The target is a thioredoxin-like fold domain-containing protein from Enterococcus; the sequence shown may be one domain of it.

Target sequence: MDISVIKGNLVNDFNGIKIGSDSAPKRLIEFINLRCPYCKQWFEESYDTLNTAVAEEKVQRVIKLLDKDKTSLQPGNIMHEYISADPKKTLIQLQQAFEIQATWGNLGLEAVAKYAEETLHFTQQANQNLQIEIRNEAEQANIKFVPTIVLEEHIFDESIDEKTLLAYIAE

Starting binder, a nanobody: QVQLVESGGGLVQVGGSLRLSCVVSGSFSSFSNMGWYRQAPGKRREMVADINYKGRTKYAGSVKGRFTISRDNAKKTSYLQMNNVKPEDTGVYYCRLSGSRSYWGQGTQVTVSS

Modelled complex:
């Protein structure tokens, strides 16, 4: 990913699902799509590291579910409507959705919604304005790929190693 | 270099009003949020109000309907109007400027007394 074209100064923490304390000095802003296999990789590989950093109040996660026009990612756009912003539920639901991504991610869009409701027992959240604002933010910042993670001046994707991620968090 | 300076804190009676101001100096993104956070003794700093560059606002449930955040982009200033204050509103109030990075003021004390 060519991060030199991303305008990190146009990204902020106003919108998104916040996990962790407002007292944390840093915001780890995550643009993800639930159908993207690299977003699944990022979520699963960073899970323990970020849970520890959140518990230690080093970062607050700001999860931005980014709707994409790419046909293969459109099932993710549907699933985004079913993720609760309640911080007690968000990570559990994301984990469940990513664990079985291959199952629902290849369904037709109506079937994805039915799967979310009937199999996963998620409740539709229907926050169209939030989804539009996140999409506009990504466009203005020239964020074209998911996952894109912004941690202060640092912009990276799922390929970051744990040592580097820990170093950025500790800065 | 970005600096934030709060003013307007002090002693206010229960049910009274107080207006906090935060002036930002230096170069920062026009897409930055301006916000107010508070910290009572022995408690975590919590969000009170946030306002984005388009003027859209968010409030903590405990202050909704009583506090109003506003911003003046020409003056690089945010305001927190605190009405009908309660003892629970006592604490140090910090202004915040946030984009991908956060900048904080040094804080101003608000004390609500009967």
């Amino acid at each position: 990913m060519d991060i030199s074209v991303i305008k990190g100064n146009l990204v902020n923490d106003f919108n998104g699902i916040k996990i962790g304390s407002d007292s944390a000095p840093k915001r780890l802003i995550e643009f993800i799509n639930l159908r993207c296999p690299y977003c699944k990789q990022w979520f699963e590989e960073s899970y323990d590291t970020l849970n520890t950093a959140v518990a230690e109040e080093k970062v607050q996660r700001v999860i931005k579910l980014l709707d994409k026009d790419k046909t293969s990612l459109q099932p993710g756009n549907i699933m985004h409507e079913y993720i609760s912003a309640d911080p007690k539920k968000t990570l559990i639901q994301l984990q469940q959705a990513f664990e079985i991504q291959a199952t629902w991610g290849n369904l037709g869009l109506e079937a994805v919604a039915k799967y979310a409701e009937e199999t996963l027992h998620f409740t539709q959240q229907a926050n169209q304005n939030l989804q539009i604002e996140i999409r506009n933010e990504a466009e203005q910042a020239n964020i074209k790929f998911v996952p894109t993670i912004v941690l202060e001046e640092h912009i990276f994707d799922e390929s970051i190693d744990e040592k580097t991620l820990l170093a950025y968090i500790a800065e | 270099q970005v600096q934030l300076v709060e003013s307007g804190g002090g002693l206010v009676q229960v049910g009274g009003s107080l207006r906090l101001s935060c002036v930002v100096s230096g170069s920062f993104s026009s897409f930055s949020n301006m916000g107010w956070y508070r910290q009572a003794p022995g408690k975590r700093r919590e969000m009170v109000a946030d306002i984005n560059y388009k003027g859209r606002t968010k409030y903590a449930g405990s202050v909704k309907g009583r506090f109003t955040i506003s911003r003046d982009n020409a003056k690089k200033t945010s305001y927190l109007q605190m009405n009908n204050v309660k003892p629970e509103d006592t604490g140090v109030y910090y202004c915040r400027l946030s984009g991908s990075r956060s900048y904080w003021g040094q804080g101003t004390q608000v004390t609500v007394s009967s």

Residues are numbered sequentially along each chain. The structures, and every verdict on whether a replacement strengthened, weakened or preserved binding, were computed, not measured.

## Design 1: Asn52→Arg

Asn52 lies in CDR2 of the binder. Binding after Asn52→Arg was predicted to be much weaker than in the reference, here the starting binder, so Asn52 was kept. In the reference, Asn52 rested against the target's Phe14. With Arg52 the model gave no reliable placement of the binder, so no new contacts can be read. A likely reason is that a long, charged side chain suited this place beside an aromatic ring less well than a compact, neutral one.

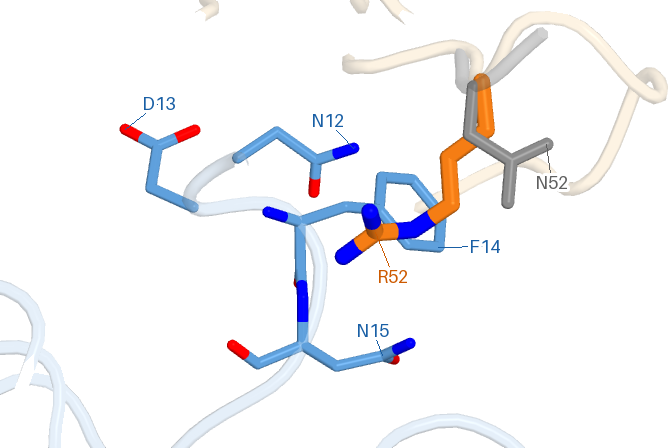
Asn52→Arg, with the variant laid onto the reference's pose: old side chain gray, new one orange, and target residues Asn12, Asp13, Phe14 and Asn15 blue. In every panel, a dashed line is a polar contact in that particular model; the text follows the consensus of the predictions, so the two can differ.

## Design 2: Ser32→Ala

Ser32 is in CDR1. Ser32→Ala appeared inconsequential for predicted binding, and the reference stayed as it was. Neither the serine nor the alanine had a lasting contact with the target. The replacement removed a hydroxyl group, but probably one that the interface was not using.

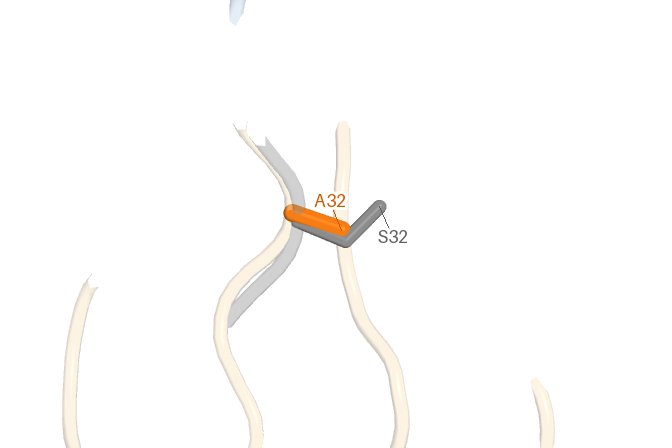
Ser32→Ala in CDR1, where no target residue is close enough to be drawn.

## Design 3: Phe31→His

Phe31 is also in CDR1. Phe31→His, compared with the reference, was predicted to enhance affinity for the target, and His31 was carried forward. Phe31 had packed against the target's Leu10, while its backbone hydrogen-bonded to Asn12. His31 kept both contacts and added a hydrogen bond to the target's Gln140. Elsewhere, the binder's Arg44 lost its packing against Glu57, though not its salt bridge. The gain may reflect histidine's ability to hydrogen-bond through its side chain, which phenylalanine lacks.

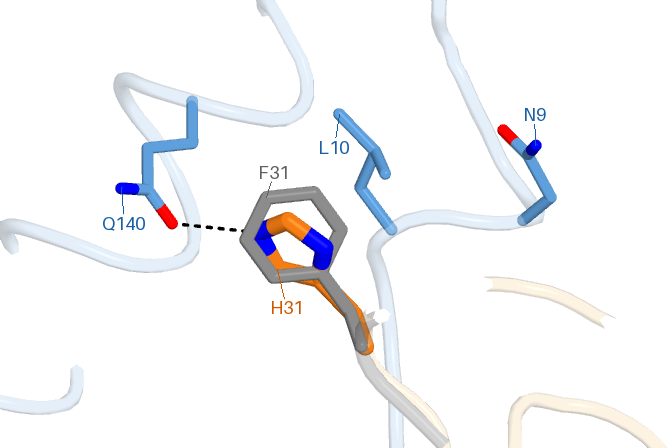
Phe31→His, drawn with target residues Asn9, Leu10 and Gln140.

## Design 4: Ser98→Gly

Ser98 sits in CDR3. The modelled consequence of Ser98→Gly for complex formation was a gain over the reference containing His31, so Gly98 joined it. This was not obvious from the side chain alone: Ser98 had hydrogen-bonded to the target's Asp13, whereas Gly98 made only slight contact with Asn12 and Asp13. Nearby, the binder's Ser100 exchanged a side-chain hydrogen bond to the backbone of Glu152 for a backbone-to-backbone one, and Asn33 no longer packed against Asn12. The new backbone pairing may have helped, but the contacts do not fully explain the gain.

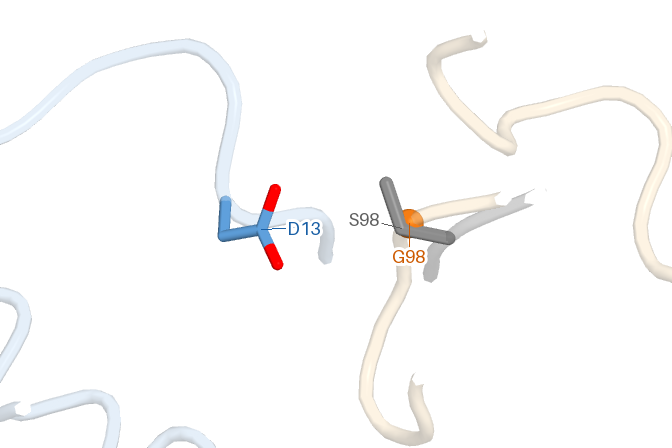
Ser98→Gly in CDR3, drawn with target residue Asp13.

## Design 5: Asn52→Phe

This replacement returned to Asn52 in CDR2. The affinity of the Asn52→Phe variant was estimated to be lower than that of the reference, so Asn52 remained. Phe52 still packed against the target's Phe14 and also reached Asn12. Other binder residues gained contacts too, including a salt bridge from Lys54 to Glu133. Against this, His31 lost its backbone hydrogen bond to Asn12, Arg56 its packing on Glu133, and Ser100 its packing on Glu152. The bulk of phenylalanine may have disturbed these neighbors; extra aromatic contact was evidently not enough.

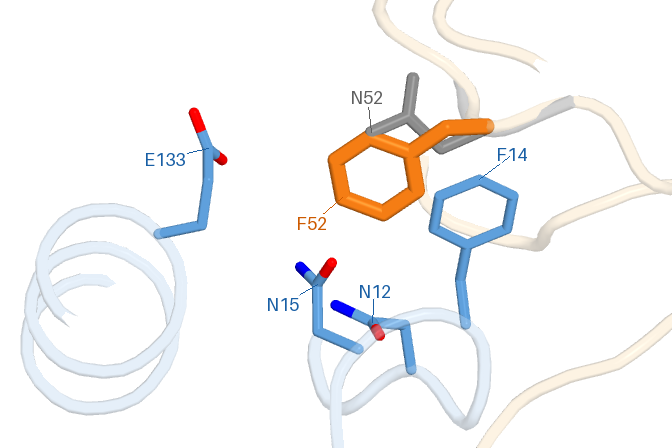
Asn52→Phe, drawn with target residues Asn12, Phe14, Asn15 and Glu133.

## Design 6: Asp50→Leu

Asp50 is in CDR2. Here Asp50→Leu was predicted to lower binding, and the aspartate was retained. Asp50 packed against the target's Phe14 but also lay near Asp13, a residue of like charge. Leu50 removed that apparent conflict and kept the packing, yet the binder's Ser100 lost its backbone hydrogen bond with Glu152. Relief of repulsion therefore brought no net benefit, and the local contacts do not show why.

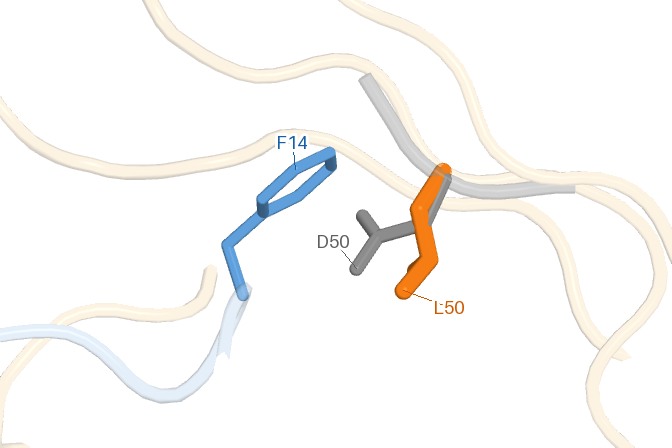
Asp50→Leu, drawn with target residue Phe14.

## Design 7: Lys58→Trp

Lys58 is in CDR2. Binding after Lys58→Trp was predicted to be far weaker, so the lysine stayed. Its side chain had hydrogen-bonded to the backbone of the target's Phe14 and packed against that residue. No dependable arrangement was predicted for Trp58. Tryptophan offers a large aromatic surface but not lysine's positive charge or its flexible chain, which may be why it was a poor substitute.

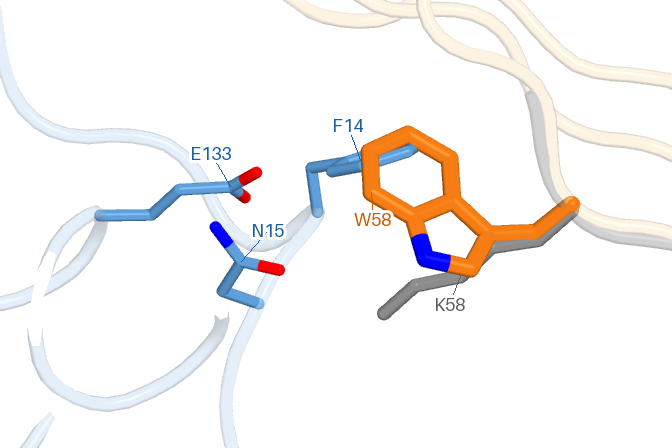
Lys58→Trp, with the variant laid onto the reference's pose, drawn with target residues Phe14, Asn15 and Glu133.

## Design 8: Asn33→Gly

Asn33 belongs to CDR1. Asn33→Gly appeared strongly detrimental to predicted binding and was not adopted. Asn33 had hydrogen-bonded to the target's Asp13 and packed against Phe14; Gly33 kept no lasting contact. The binder's His31 and Ser100 also lost contacts, while Asp50 moved out of Asp13's vicinity and formed a salt bridge with the target's Lys18. That new bond did not compensate. The simplest inference is that glycine, having no side chain, could not replace what asparagine supplied.

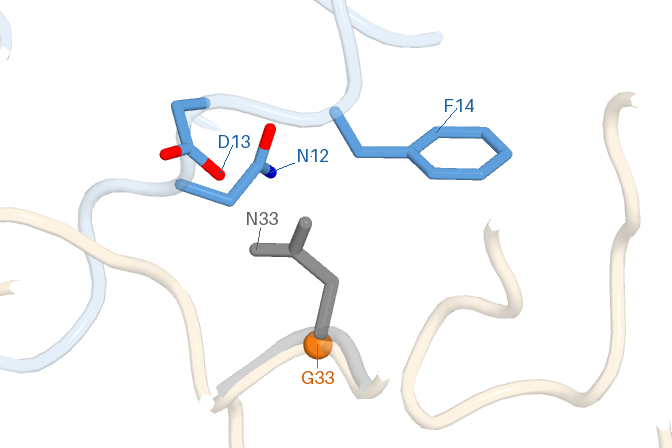
Asn33→Gly, drawn with target residues Asn12, Asp13 and Phe14.

## Design 9: Asn33→Tyr

At the same CDR1 position, Asn33→Tyr, compared with the reference, was predicted to reduce affinity for the target greatly, so Asn33 was kept. Yet Tyr33 preserved the hydrogen bond to the target's Asp13 and packed against Asn12, Asp13 and Phe14. The binder's Lys58 even gained a hydrogen bond to Asn15. The contact list alone would suggest an improvement, so it does not explain the loss; the greater size of tyrosine is one possible cause.

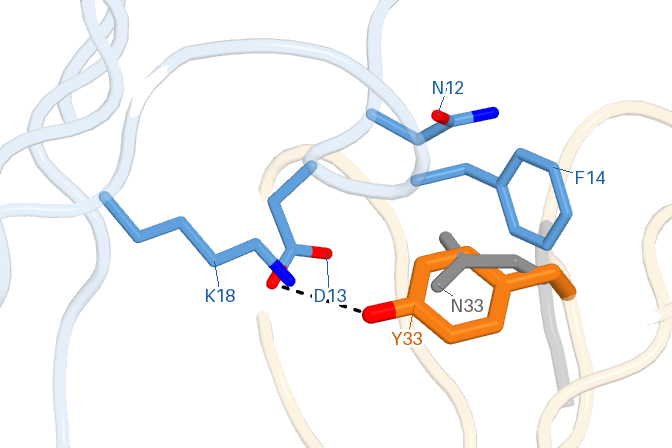
Asn33→Tyr, drawn with target residues Asn12, Asp13, Phe14 and Lys18.

## Design 10: Arg101→Tyr

Arg101 is in CDR3. The modelled consequence of Arg101→Tyr for complex formation was a large loss, and the arginine was retained. Arg101 had formed salt bridges with the target's Glu152 and Glu153 and packed against Glu152. The Tyr101 variant had no trustworthy pose. Tyrosine is neutral at ordinary pH, so loss of positive charge opposite two acidic residues is a reasonable explanation.

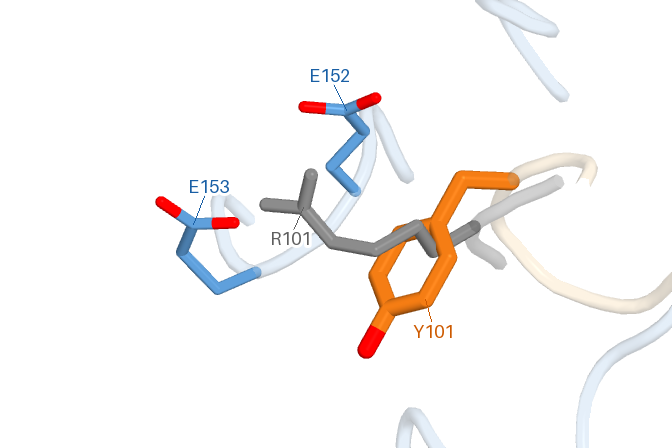
Arg101→Tyr, with the variant laid onto the reference's pose, drawn with target residues Glu152 and Glu153.

## Design 11: Arg101→Lys

The next replacement at this position kept the charge. The affinity of the Arg101→Lys variant was estimated to be close to that of the reference, which was left unchanged. Lys101 still packed against the target's Glu152, although neither salt bridge appeared in its model. Its positive charge may nevertheless have suited the acidic surroundings, which would fit the contrast with tyrosine.

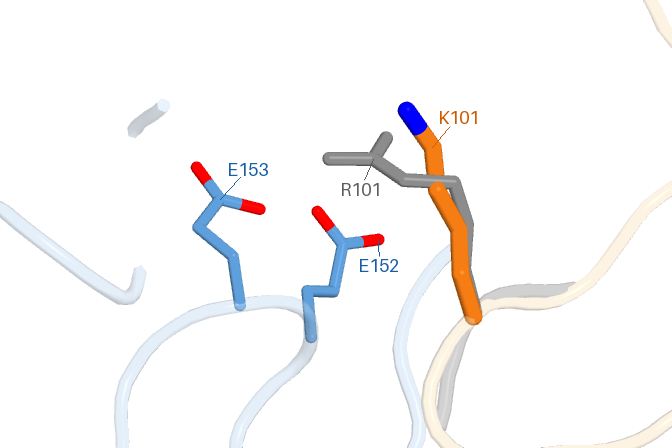
Arg101→Lys, drawn with target residues Glu152 and Glu153.

## Design 12: Asp50→Phe

Here Asp50→Phe, in CDR2, was predicted to lower binding severely, so Asp50 remained in the reference. The aspartate's packing against the target's Phe14 might suggest room for a second aromatic ring, but Phe50 gave no reliable pose. Its bulk and lack of charge are both possible reasons, and this result cannot separate them.

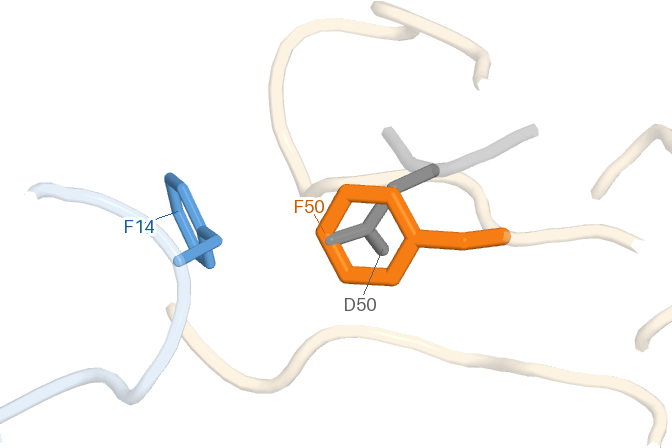
Asp50→Phe, drawn with target residue Phe14.

## Design 13: Arg96→Pro

Arg96 is in CDR3. Binding after Arg96→Pro was predicted to be much weaker, and the arginine was kept. Arg96 had formed a salt bridge with the target's Asp13, despite lying near the like-charged Arg27. Pro96 left the binder without a dependable placement. Proline cannot form that salt bridge, which probably contributed to the loss.

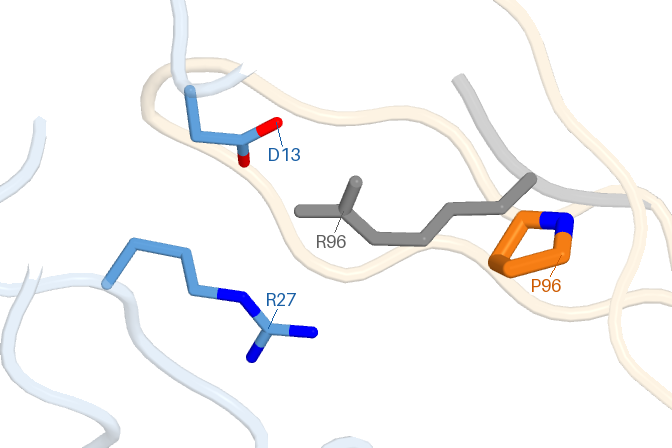
Arg96→Pro, with the variant laid onto the reference's pose, drawn with target residues Asp13 and Arg27.

## Design 14: Asp50→Arg

Asp50→Arg, a reversal of charge in CDR2, appeared highly detrimental to predicted binding and was not carried forward. Arg50 packed against the target's Phe14, as Asp50 had, and added a hydrogen bond to its backbone. The binder's Lys58 gained one to Asn15. However, Arg50 also lay near the target's Lys18, and repulsion between these positive charges may have outweighed the additions.

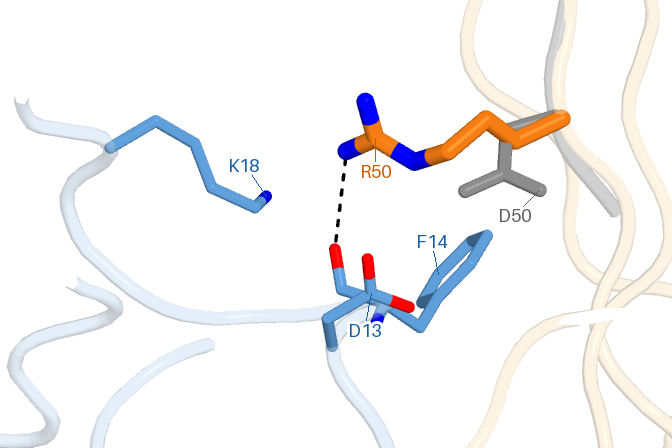
Asp50→Arg, drawn with target residues Asp13, Phe14 and Lys18.

## Design 15: Arg56→Lys

Arg56 is in CDR2. Arg56→Lys, compared with the reference, was predicted to preserve affinity for the target; the reference kept its arginine. Both side chains packed against the target's Phe14 and Glu133 and formed a salt bridge with Glu133. Retention of the positive charge plausibly accounts for the similar result.

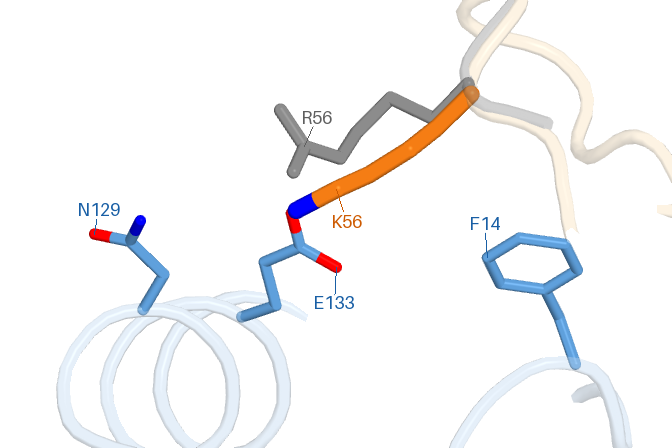
Arg56→Lys, drawn with target residues Phe14, Asn129 and Glu133.

## Design 16: Arg96→Tyr

The modelled consequence of Arg96→Tyr, in CDR3, was a large loss, so Arg96 again stayed. No reliable pose emerged to show what Tyr96 might contact. Like proline, tyrosine could not supply the positive charge that arginine had paired with the target's Asp13, a likely shared reason for the two failures.

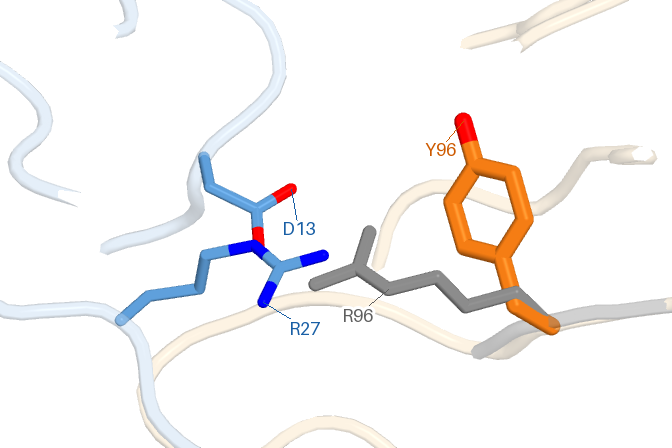
Arg96→Tyr, with the variant laid onto the reference's pose, drawn with target residues Asp13 and Arg27.

## Design 17: Asn33→Trp

The affinity of the Asn33→Trp variant, altered in CDR1, was estimated to be far lower than that of the reference, and Asn33 was retained. Trp33 kept the hydrogen bond to the target's Asp13 and packed against Asn12, Asp13 and Phe14. Meanwhile the binder's Tyr53 lost a hydrogen bond to Gln140, and Ser100 its packing on Glu152. As with tyrosine, excessive size may be responsible.

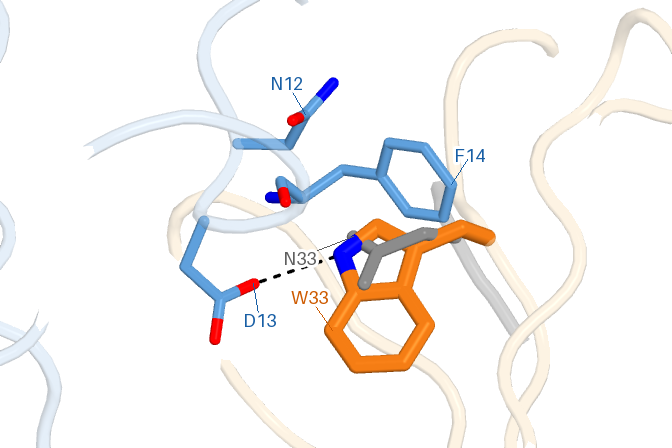
Asn33→Trp, drawn with target residues Asn12, Asp13 and Phe14.

## The final design and its lessons

The overall best was the starting binder with Phe31→His and Ser98→Gly, predicted to bind far better than the start.

Final binder: QVQLVESGGGLVQVGGSLRLSCVVSGSFSSHSNMGWYRQAPGKRREMVADINYKGRTKYAGSVKGRFTISRDNAKKTSYLQMNNVKPEDTGVYYCRLGGSRSYWGQGTQVTVSS

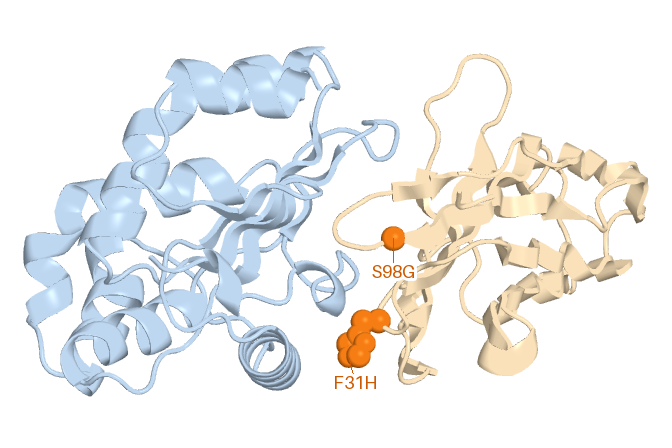
The whole final complex, with the target pale blue, the binder pale orange, and the side chains that differ from the start, at positions 31 and 98, shown as orange spheres.

The predictions favor a binder that meets this target's acidic residues with positive charge. Arg96 faces Asp13, and both uncharged replacements there were costly. Position 101, opposite Glu152 and Glu153, accepted arginine or lysine but not tyrosine. Position 56, opposite Glu133, also accepted either basic residue; no uncharged one was tried.

Around the target's Phe14, the predictions favor restraint. Asn33 outperformed both glycine and the large aromatics, and Asn52 outperformed arginine and phenylalanine. Lys58 was preferred to tryptophan. Asp50 was best left alone despite its nearness to Asp13: leucine, phenylalanine and arginine all did worse, for reasons not fully clear. Adding aromatic bulk here is best avoided, even when it appears to add contacts.

At position 31, histidine was favored over phenylalanine. Its hydrogen bond to Gln140 is only a tentative explanation, since in the final model Tyr53 makes that bond instead. Glycine was favored at position 98, perhaps through the backbone pairing of Ser100 with Glu152. Position 32, away from the target, tolerated alanine. Other contacting residues, such as Ser29 and Arg44, were never varied, so their importance remains untested.